# A minibinder against a poppy Myb/SANT-like domain

The starting design is a 65-residue minibinder that lays four β-strands and their loops across a mostly helical surface of its target, a Myb/SANT-like domain-containing protein from Papaver somniferum.

Target sequence: MAAFSTEEDVALIRAFYVVASEPLIGREMEGRVFWNRILEEFRASFGNNIERSTKSIQCRFTILKQNVKRYVGHVRVRCRGMAAGGYNVATAYHLGQAAYEEEGKIWRHGAVFEILKTQFGREYDPEFFHPPFKGNPEDGAEA

Starting design: MPIVSTDMIIGNLLVDIFYNKFTGEYMVIVIDKSADEDDTEKLKSFFVDLNKEELIKFLEELKKQ

Here is the predicted structure of the unmutated complex.
């Protein structure tokens, strides 16, 4: 089975978002039904001309999320350091990518990252900072 | 989204936990990362549905390995 293309990765994330966002899907939940629905949505993006198993998309989704969260962690550290470092957000992204790649993988999930950042919440947004509570100025940094 | 997820690493296992806000139930995907991540059909993995009590016991058992 060939590795997932960027087009497949994007389609998978979008399929998950569509199915996971359905108001009633959770109430009818068996996990196999949920992931079969994602597989159906994923395949529909390619006119049903693509062959991936439920296992494949489950594994790929989890791996994509892990890789993106690692990247986001590196960028977030650099975003928090902009004032002290005297650099802008574009530089923070550049430095974060370099830190991610020093761990041994080439960063290639930019399109997936943008979807996760815009649609999956603040945990994928390296530019978002939780405001500190008064009297508790330091909360742990995330990596 | 009614279904959210988080992940963690336990030894060589990548554990992805999906929570259903409506039912309070969990779906868990476990991947053995000792194999090639790019060939998802060859990865050793499994899927299980768990309630909260079962999830706690499951994670405790994984950490013993």
């Amino acid at each position: 089975m060939a590795a997932f293309s960027t087009e497949e990765d994007v389609a998978l994330i979008r399929a998950f978002y569509v199915v996971a966002s359905e108001p009633l899907i959770g109430r009818e939940m068996e996990g196999r039904v949920f992931w079969n629905r994602i597989l159906e949505e994923f395949r529909a993006s390619f006119g049903n001309n693509i062959e991936r198993s439920t296992k494949s998309i489950q594994c790929r989704f989890t791996i994509l999320k892990q890789n993106v969260k690692r990247y986001v962690g590196h960028v977030r550290v650099r975003c928090r350091g902009m004032a002290a470092g005297g650099y802008n957000v574009a530089t923070a992204y550049h430095l974060g990518q370099a830190a991610y790649e020093e761990e041994g993988k080439i960063w290639r999930h930019g399109a997936v990252f943008e979807i996760l950042k815009t649609q999956f919440g603040r945990e994928y947004d390296p530019e978002f900072f939780h405001p500190p509570f008064k009297g508790n100025p330091e909360d742990g940094a995330e990596a | 989204m009614p279904i959210v997820s988080t992940d963690m690493i336990i030894g060589n296992l990548l554990v992805d936990i999906f929570y259903n806000k409506f039912t309070g139930e969990y779906m868990v995907i476990v991947i053995d990362k000792s194999a090639d991540e790019d060939d998802t059909e060859k990865l050793k993995s499994f899927f299980v549905d768990l309630n909260k009590e079962e999830l706690i016991k499951f994670l405790e058992e994984l950490k013993k390995q």

At the centre, binder strand 2 sets L14 and D16 against the target helix bearing T62 and K65, while binder F18 lies among the target's aromatic F16, W35 and F61. Strands 3 and 4 cover target G31, W35 and Q58. The binder's N-terminus rests near target A20, and the loop after strand 3 meets target K55 and S56.

All structures and binding effects described here are computed predictions, not experimental findings. Each step makes one or more mutations in the parent, the best binder design so far.

## The strands and their adjoining loops

Step 1 makes D7V/D38Y, and the predicted effect is positive. On strand 1, D7 forms a salt bridge with target K69. Valine gives this up, but lies against target K65 and Q66 and has a backbone hydrogen bond with K69. The long stems of lysine and glutamine can make a good seat for a small hydrophobic group. Elsewhere, binder I3 and I9 gain contact with target I25 and Q66 respectively, and binder K33 loses its hydrogen bond to Q66. Loop position 38 only grazes target A3 and R60 before and after, so V7 is the likelier contributor, though it is not tested alone. Both mutations are carried forward.

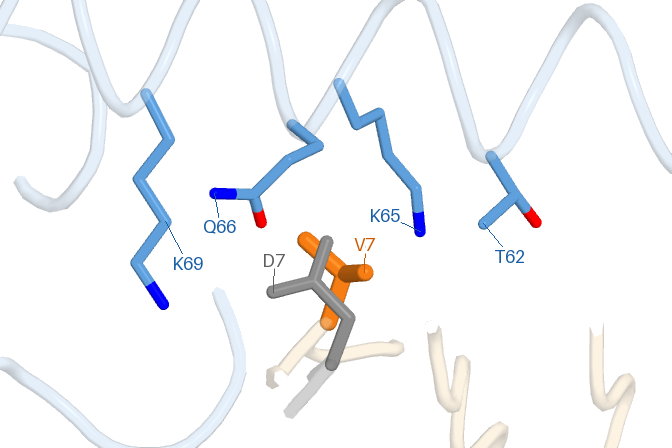
D7V beside target T62, K65, Q66 and K69, with the old side chain gray, the new one orange and target residues blue. Each close-up shows one of several predicted models, with close polar atoms joined by dashes; some don't hold up in repeat predictions, and the text doesn't count them.

In step 2, I3F/E37K/D49A is predicted to impair binding severely. The variant cannot be placed reliably, so only the parent's contacts offer clues. There, I3 lies against target I25 and F34, E37 pairs with target K105, and D49 on strand 4 hydrogen-bonds to the backbone of target G31. Added bulk, a reversed charge or a lost hydrogen bond could each be responsible. The parent stays.

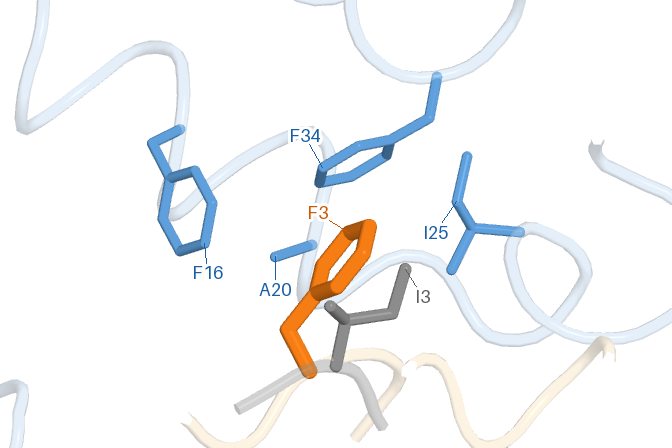
I3F, laid onto the parent's pose, with target F16, A20, I25 and F34.

Step 3, F22W/I29F/D49F, has a strongly negative predicted effect and is dropped. In the parent, loop residue F22 covers target G26 and R27, and I29 on strand 3 fits against target W35 and Q58. Larger rings may crowd these sites, and phenylalanine cannot supply the side-chain hydrogen bond of binder D49. With no dependable bound structure, these remain inferences.

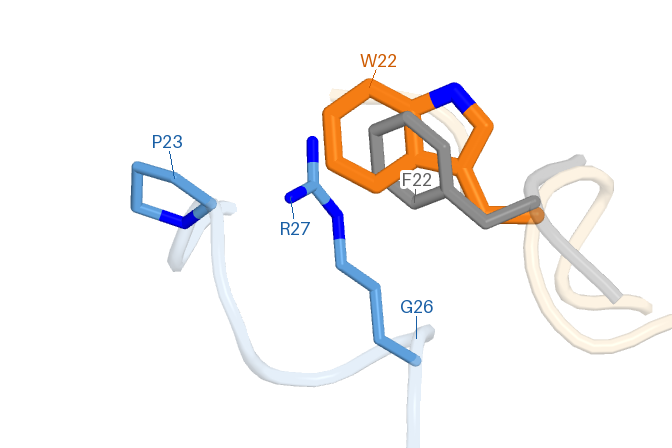
F22W, superimposed on the parent's pose, near target P23, G26 and R27.

For L14I/E37V, step 4, the predicted effect is also strongly negative, and the parent is kept. L14 touches target T62, I63 and Q66, and isoleucine, which branches closer to the backbone, may fit there less well. Valine at 37 cannot form the salt bridge to target K105. No clear binding mode emerges, and the two mutations cannot be separated.

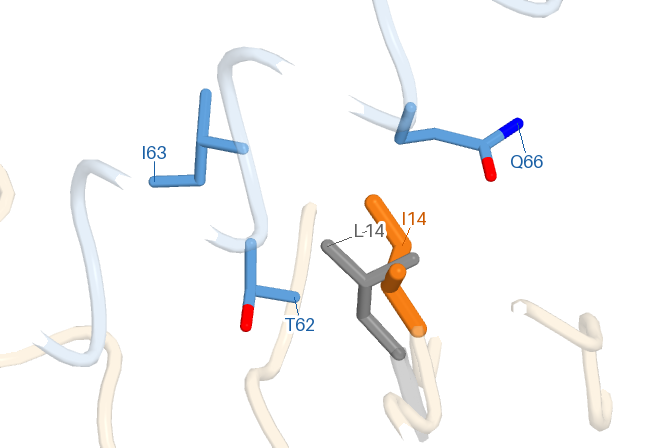
L14I, overlaid on the parent's pose, with target T62, I63 and Q66.

Step 5 is V48E alone, which is predicted to impair binding greatly and is discarded. V48, on strand 4, has no lasting contact with the target, and the variant has no trustworthy placement, so contacts do not explain the result. A charge here may disturb the binder's own packing.

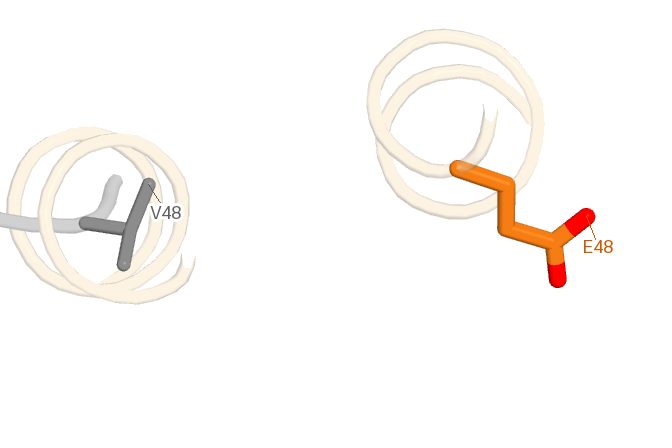
V48E, laid onto the parent's pose, with no target residue close enough to draw.

## The N-terminus and the face of the sheet

Step 6 introduces P2N/I9E/I31V, which is predicted to improve binding. P2 rests on target S21 and I25. Asparagine keeps the I25 contact, forms a backbone-to-backbone hydrogen bond with target A20 and also bonds to the backbone of target E22. Unlike proline, it has backbone and side-chain NH groups to offer. On strand 1, E9 makes a salt bridge with target R70, where I9 only leaned on target Q66. V31 keeps isoleucine's contacts with target C59 and T62.

Nearby, binder M1 reaches target F16, binder T6 hydrogen-bonds to target E123, and binder F22 takes over from I3 against target I25. The new polar contacts plausibly account for the gain, but no mutation is isolated. All three enter the parent.

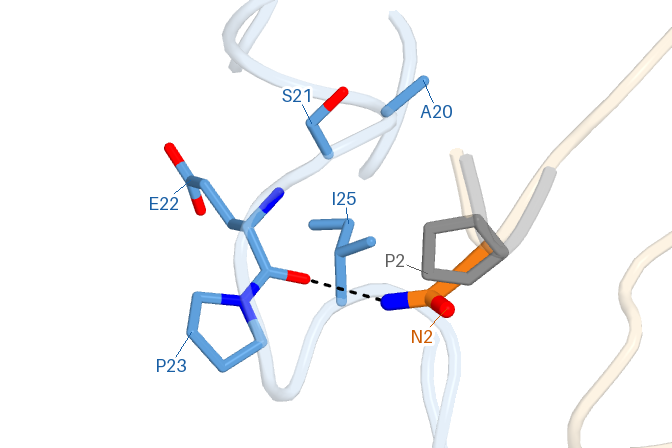
P2N with target A20, S21, E22, P23 and I25.

In step 7, the predicted effect of M1H/F18P is strongly negative, and the pair is rejected. The parent's M1 nestles among target F16, Y17, A20 and F120, a hydrophobic patch that may suit histidine poorly. Proline at 18 removes the ring that meets target F16, W35 and F61, and it tends to break β-strands. Either could explain why the variant finds no definite position on the target.

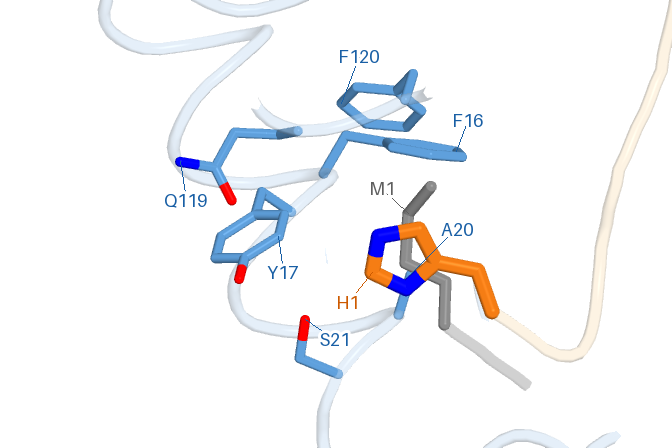
M1H with target F16, Y17, A20, S21, Q119 and F120.

Step 8, I29Q/T40A/N51T, leaves predicted binding about the same. Q29 gives up contact with target W35 but adds a hydrogen bond to target Q58. In the loop, A40 still touches target S56, without threonine's hydrogen bond to it or its reach to target C59 and R60. Position 51 has no regular target partner. Binder I3 gains a backbone hydrogen bond with target A20, so gains and losses may cancel. The parent is unchanged.

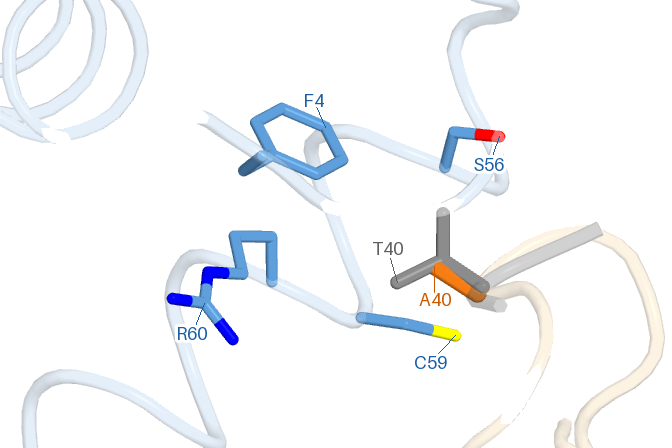
T40A with target F4, S56, C59 and R60.

The predicted effect of V48P, step 9, is neutral, and it is not adopted. Proline makes a new contact with target G31, while binder E37 switches its salt bridge from target K105 to R108. Since even proline is tolerated here, the trouble in step 5 probably lies in glutamate's charge more than in the loss of valine.

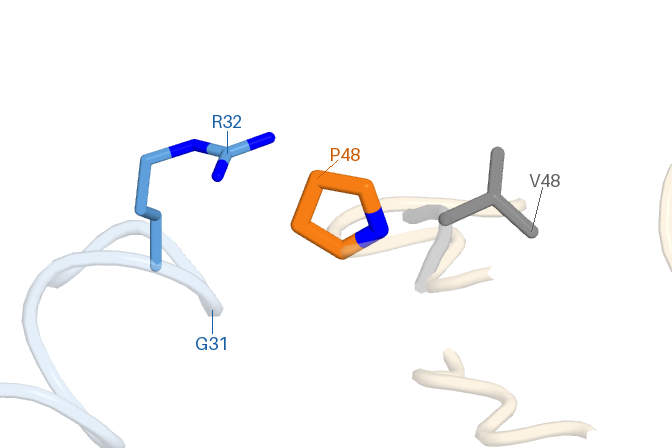
V48P beside target G31 and R32.

Step 10 makes I3K/F18N, with little change in predicted binding. K3 leaves target F34 and merely brushes target A143. N18 keeps contact with target F16, loses W35 and F61, and hydrogen-bonds to target K65. Binder M1 loses much of its packing, while binder D16 settles against target F61 and K65, perhaps compensating. The parent stays, but a ring at 18 appears dispensable, which suggests that its loss alone does not explain step 7.

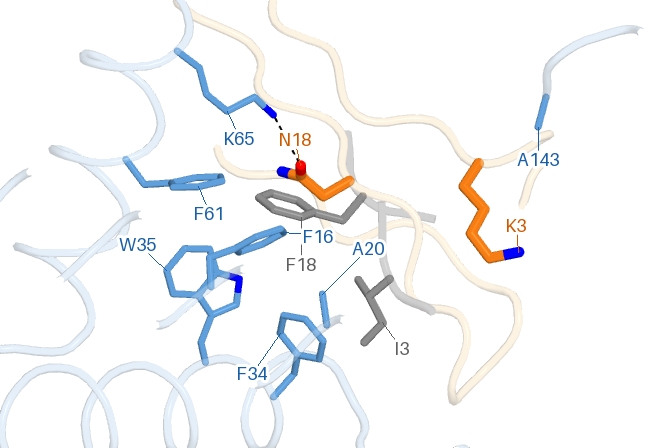
F18N and I3K with target F16, A20, F34, W35, F61, K65 and A143.

## The loop after strand 3 and the neighbouring strands

F22I/E41D, step 11, is predicted to be roughly neutral and is not kept. I22 holds on to target G26 but loses I25 and R27, the latter now covered by binder T23. The shorter D41 no longer bonds to target S53, yet keeps the hydrogen bond to target S56 and the backbone bond with target K55. Both loops seem able to absorb some trimming.

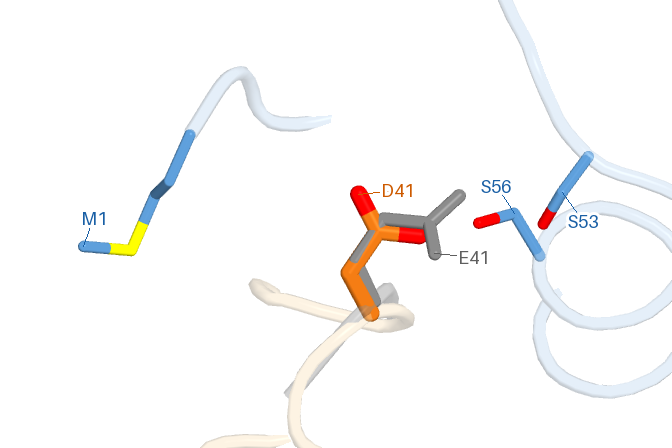
E41D with the target's M1, S53 and S56.

Step 12, N2W/S5W/T40Q, is predicted to impair binding sharply. The binder shifts on the target. W2 abandons the hydrogen bonds to target A20 and E22 and moves to target M29, G31 and F34. W5 loses serine's bond to target K65, and Q40 leaves target S56, C59 and R60 for F4. Binder M1 also slips off target F16, Y17 and F120. The larger side chains together probably cannot fit the original arrangement, and the parent is retained.

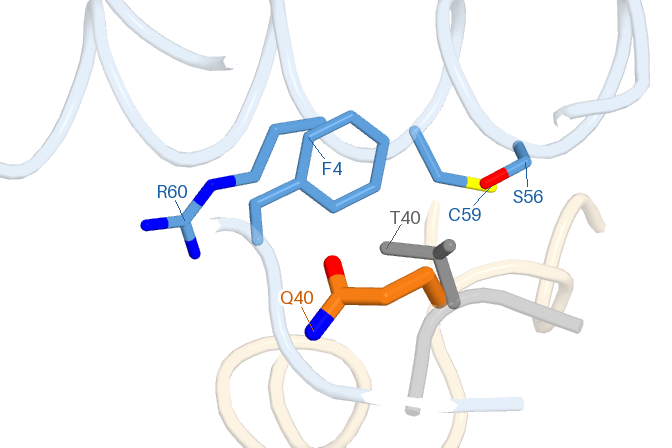
T40Q with target F4, S56, C59 and R60.

With D16S/S45N in step 13, the predicted effect is strongly negative, and neither is kept. D16 hydrogen-bonds to target T62 and forms a salt bridge with target K65, whereas S45 on strand 4 only skims target K55 and C59. Serine is shorter than aspartate and uncharged, making position 16 the likelier cause, though the variant yields no reliable complex to inspect.

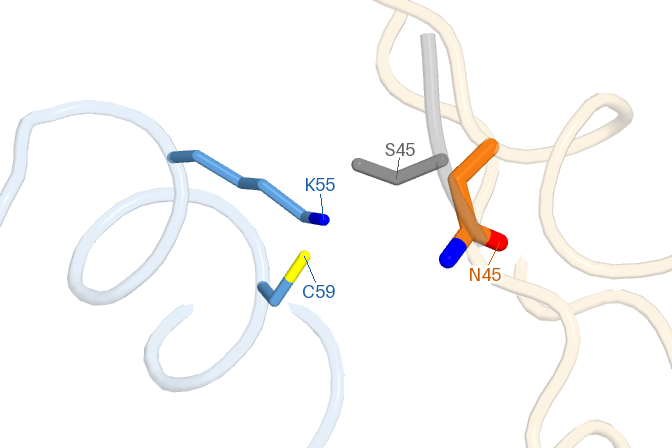
S45N, superimposed on the parent's pose, near target K55 and C59.

Step 14, I3V, makes no appreciable difference to predicted binding. Valine still touches target F34, and adds packing and a backbone hydrogen bond with target A20. Meanwhile binder N20 and F22 let go of target G26, with F22 reaching target P23 and L24. The exchange looks even, and I3 stays.

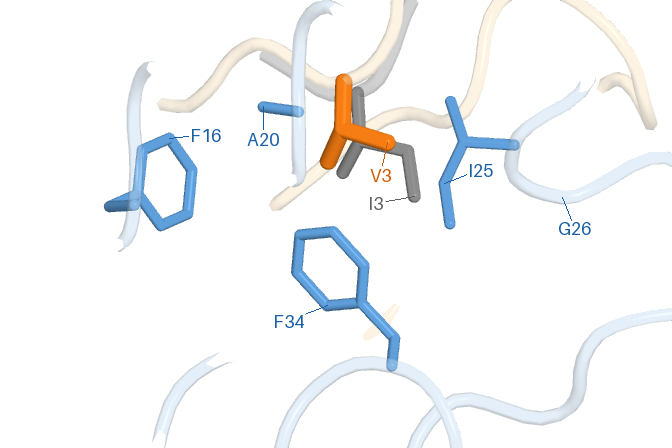
I3V with target F16, A20, I25, G26 and F34.

Y38V, in step 15, is predicted to improve binding. Both side chains rest on target A3, and binder E37 actually loses its contacts with target I63 and K105, so the contacts do not account for the gain. The result does suggest that the E37 salt bridge is dispensable, a reason not to blame its loss alone for steps 2 and 4. V38 joins the parent.

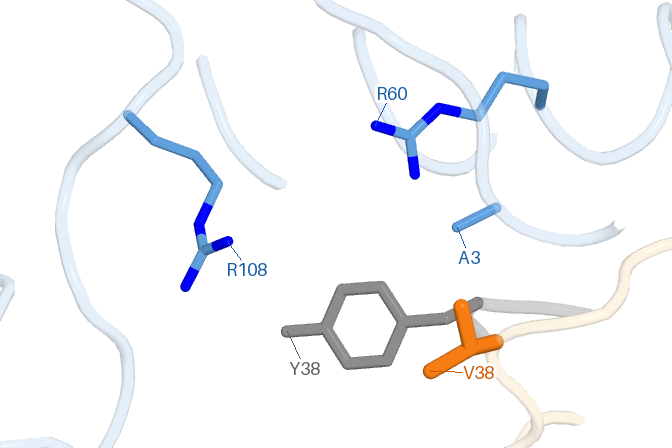
Y38V with target A3, R60 and R108.

## Along the target helix from K55 to R70

In step 16, the predicted effect of E9D is neutral. Aspartate preserves the salt bridge with target R70 and replaces packing against target Q66 with a hydrogen bond. Either length of acidic side chain appears to serve, and the parent keeps E9.

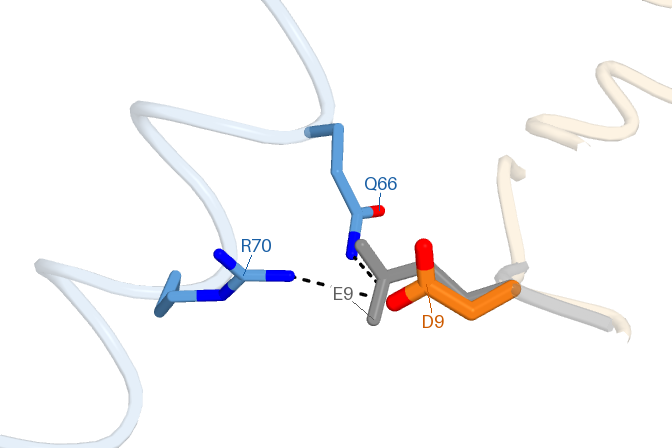
E9D beside target Q66 and R70.

Step 17 makes V7Y, and the predicted effect is negative. Tyrosine lies along target K65, Q66 and K69, but the backbone hydrogen bond with K69 disappears, as does the bond from binder T6 to target E123. The ring may push strand 1 out of position, at a cost that extra packing elsewhere does not repay. V7 stays.

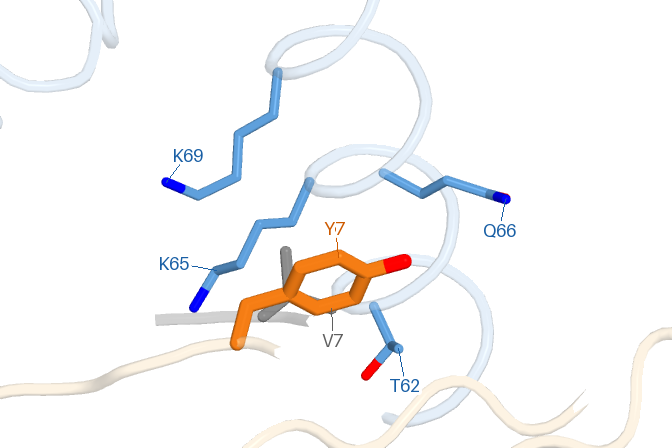
V7Y with target T62, K65, Q66 and K69.

L43F, step 18, is predicted to impair binding and is set aside. This loop residue keeps its backbone hydrogen bond with target K55, and the ring adds contact with target I63. Nothing in these contacts explains the decline, although the larger side chain might strain the loop.

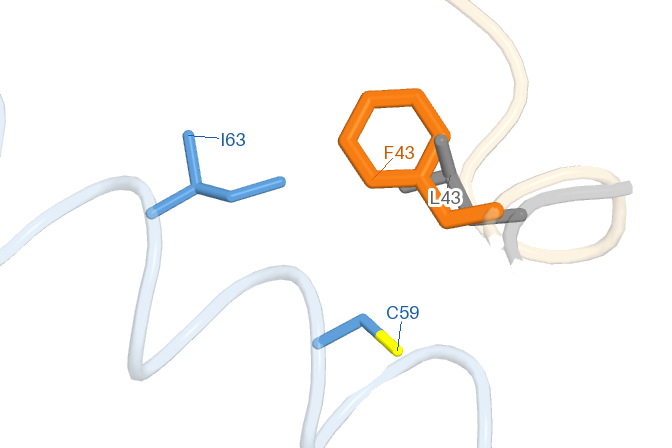
L43F near target C59 and I63.

Step 19 combines D16A/E41D, with a strongly negative predicted effect, so the parent stands. The variant has no well-defined bound position. Alanine can make neither the hydrogen bond to target T62 nor the salt bridge to target K65, and D41 may lose glutamate's bonds to target S53. Because E41D is tolerated in step 11 and both variants lacking D16 fare badly, suspicion falls on position 16, though it is never mutated alone.

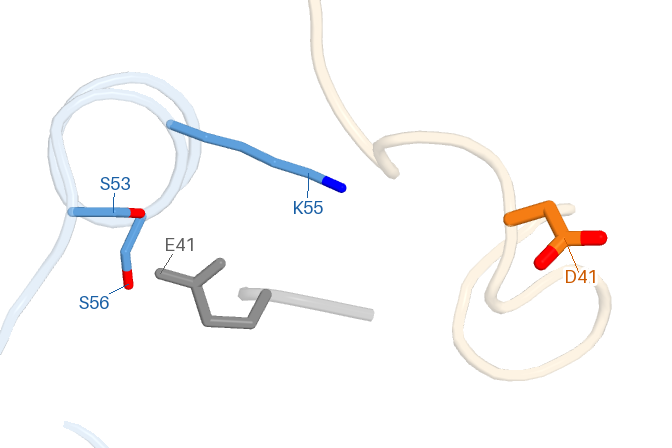
E41D, laid onto the parent's pose, with target S53, K55 and S56.

## The interface as a whole

The best design is the one made in step 15. It differs from the start by P2N/D7V/I9E/I31V/D38V, which together are predicted to improve binding greatly.

Final design: MNIVSTVMEIGNLLVDIFYNKFTGEYMVIVVDKSADEVDTEKLKSFFVDLNKEELIKFLEELKKQ

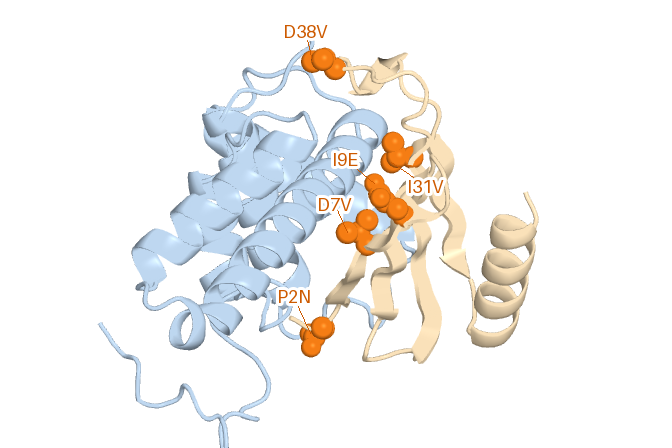
The final complex, with the target pale blue, the binder pale orange and the side chains that differ from the start as orange spheres.

Against this target, the predictions favor a sheet that meets the basic helix with well-placed acids: aspartate at binder position 16 for target T62 and K65, and either acid at 9 for target R70. Around these they favor compact hydrophobic residues, with binder V7 on target K65 and Q66, L14 on target T62 and I63, and V31 on target C59. At the N-terminus, the favored design has methionine on the hydrophobic patch around target Y17, followed by an asparagine that bonds to the target backbone. In the loop after strand 3, valine is preferred to tyrosine at 38, and an acid at 41 sits by target K55 and S56. Binder positions 3, 18, 22, 29 and 40 accept some smaller or more polar residues, mostly in combination, without predicted gain.

The predictions argue against tyrosine at binder position 7, phenylalanine at 43 and glutamate at 48, each tested alone. Less directly, they argue against removing D16, putting proline in strand 2 or adding several bulky side chains at once.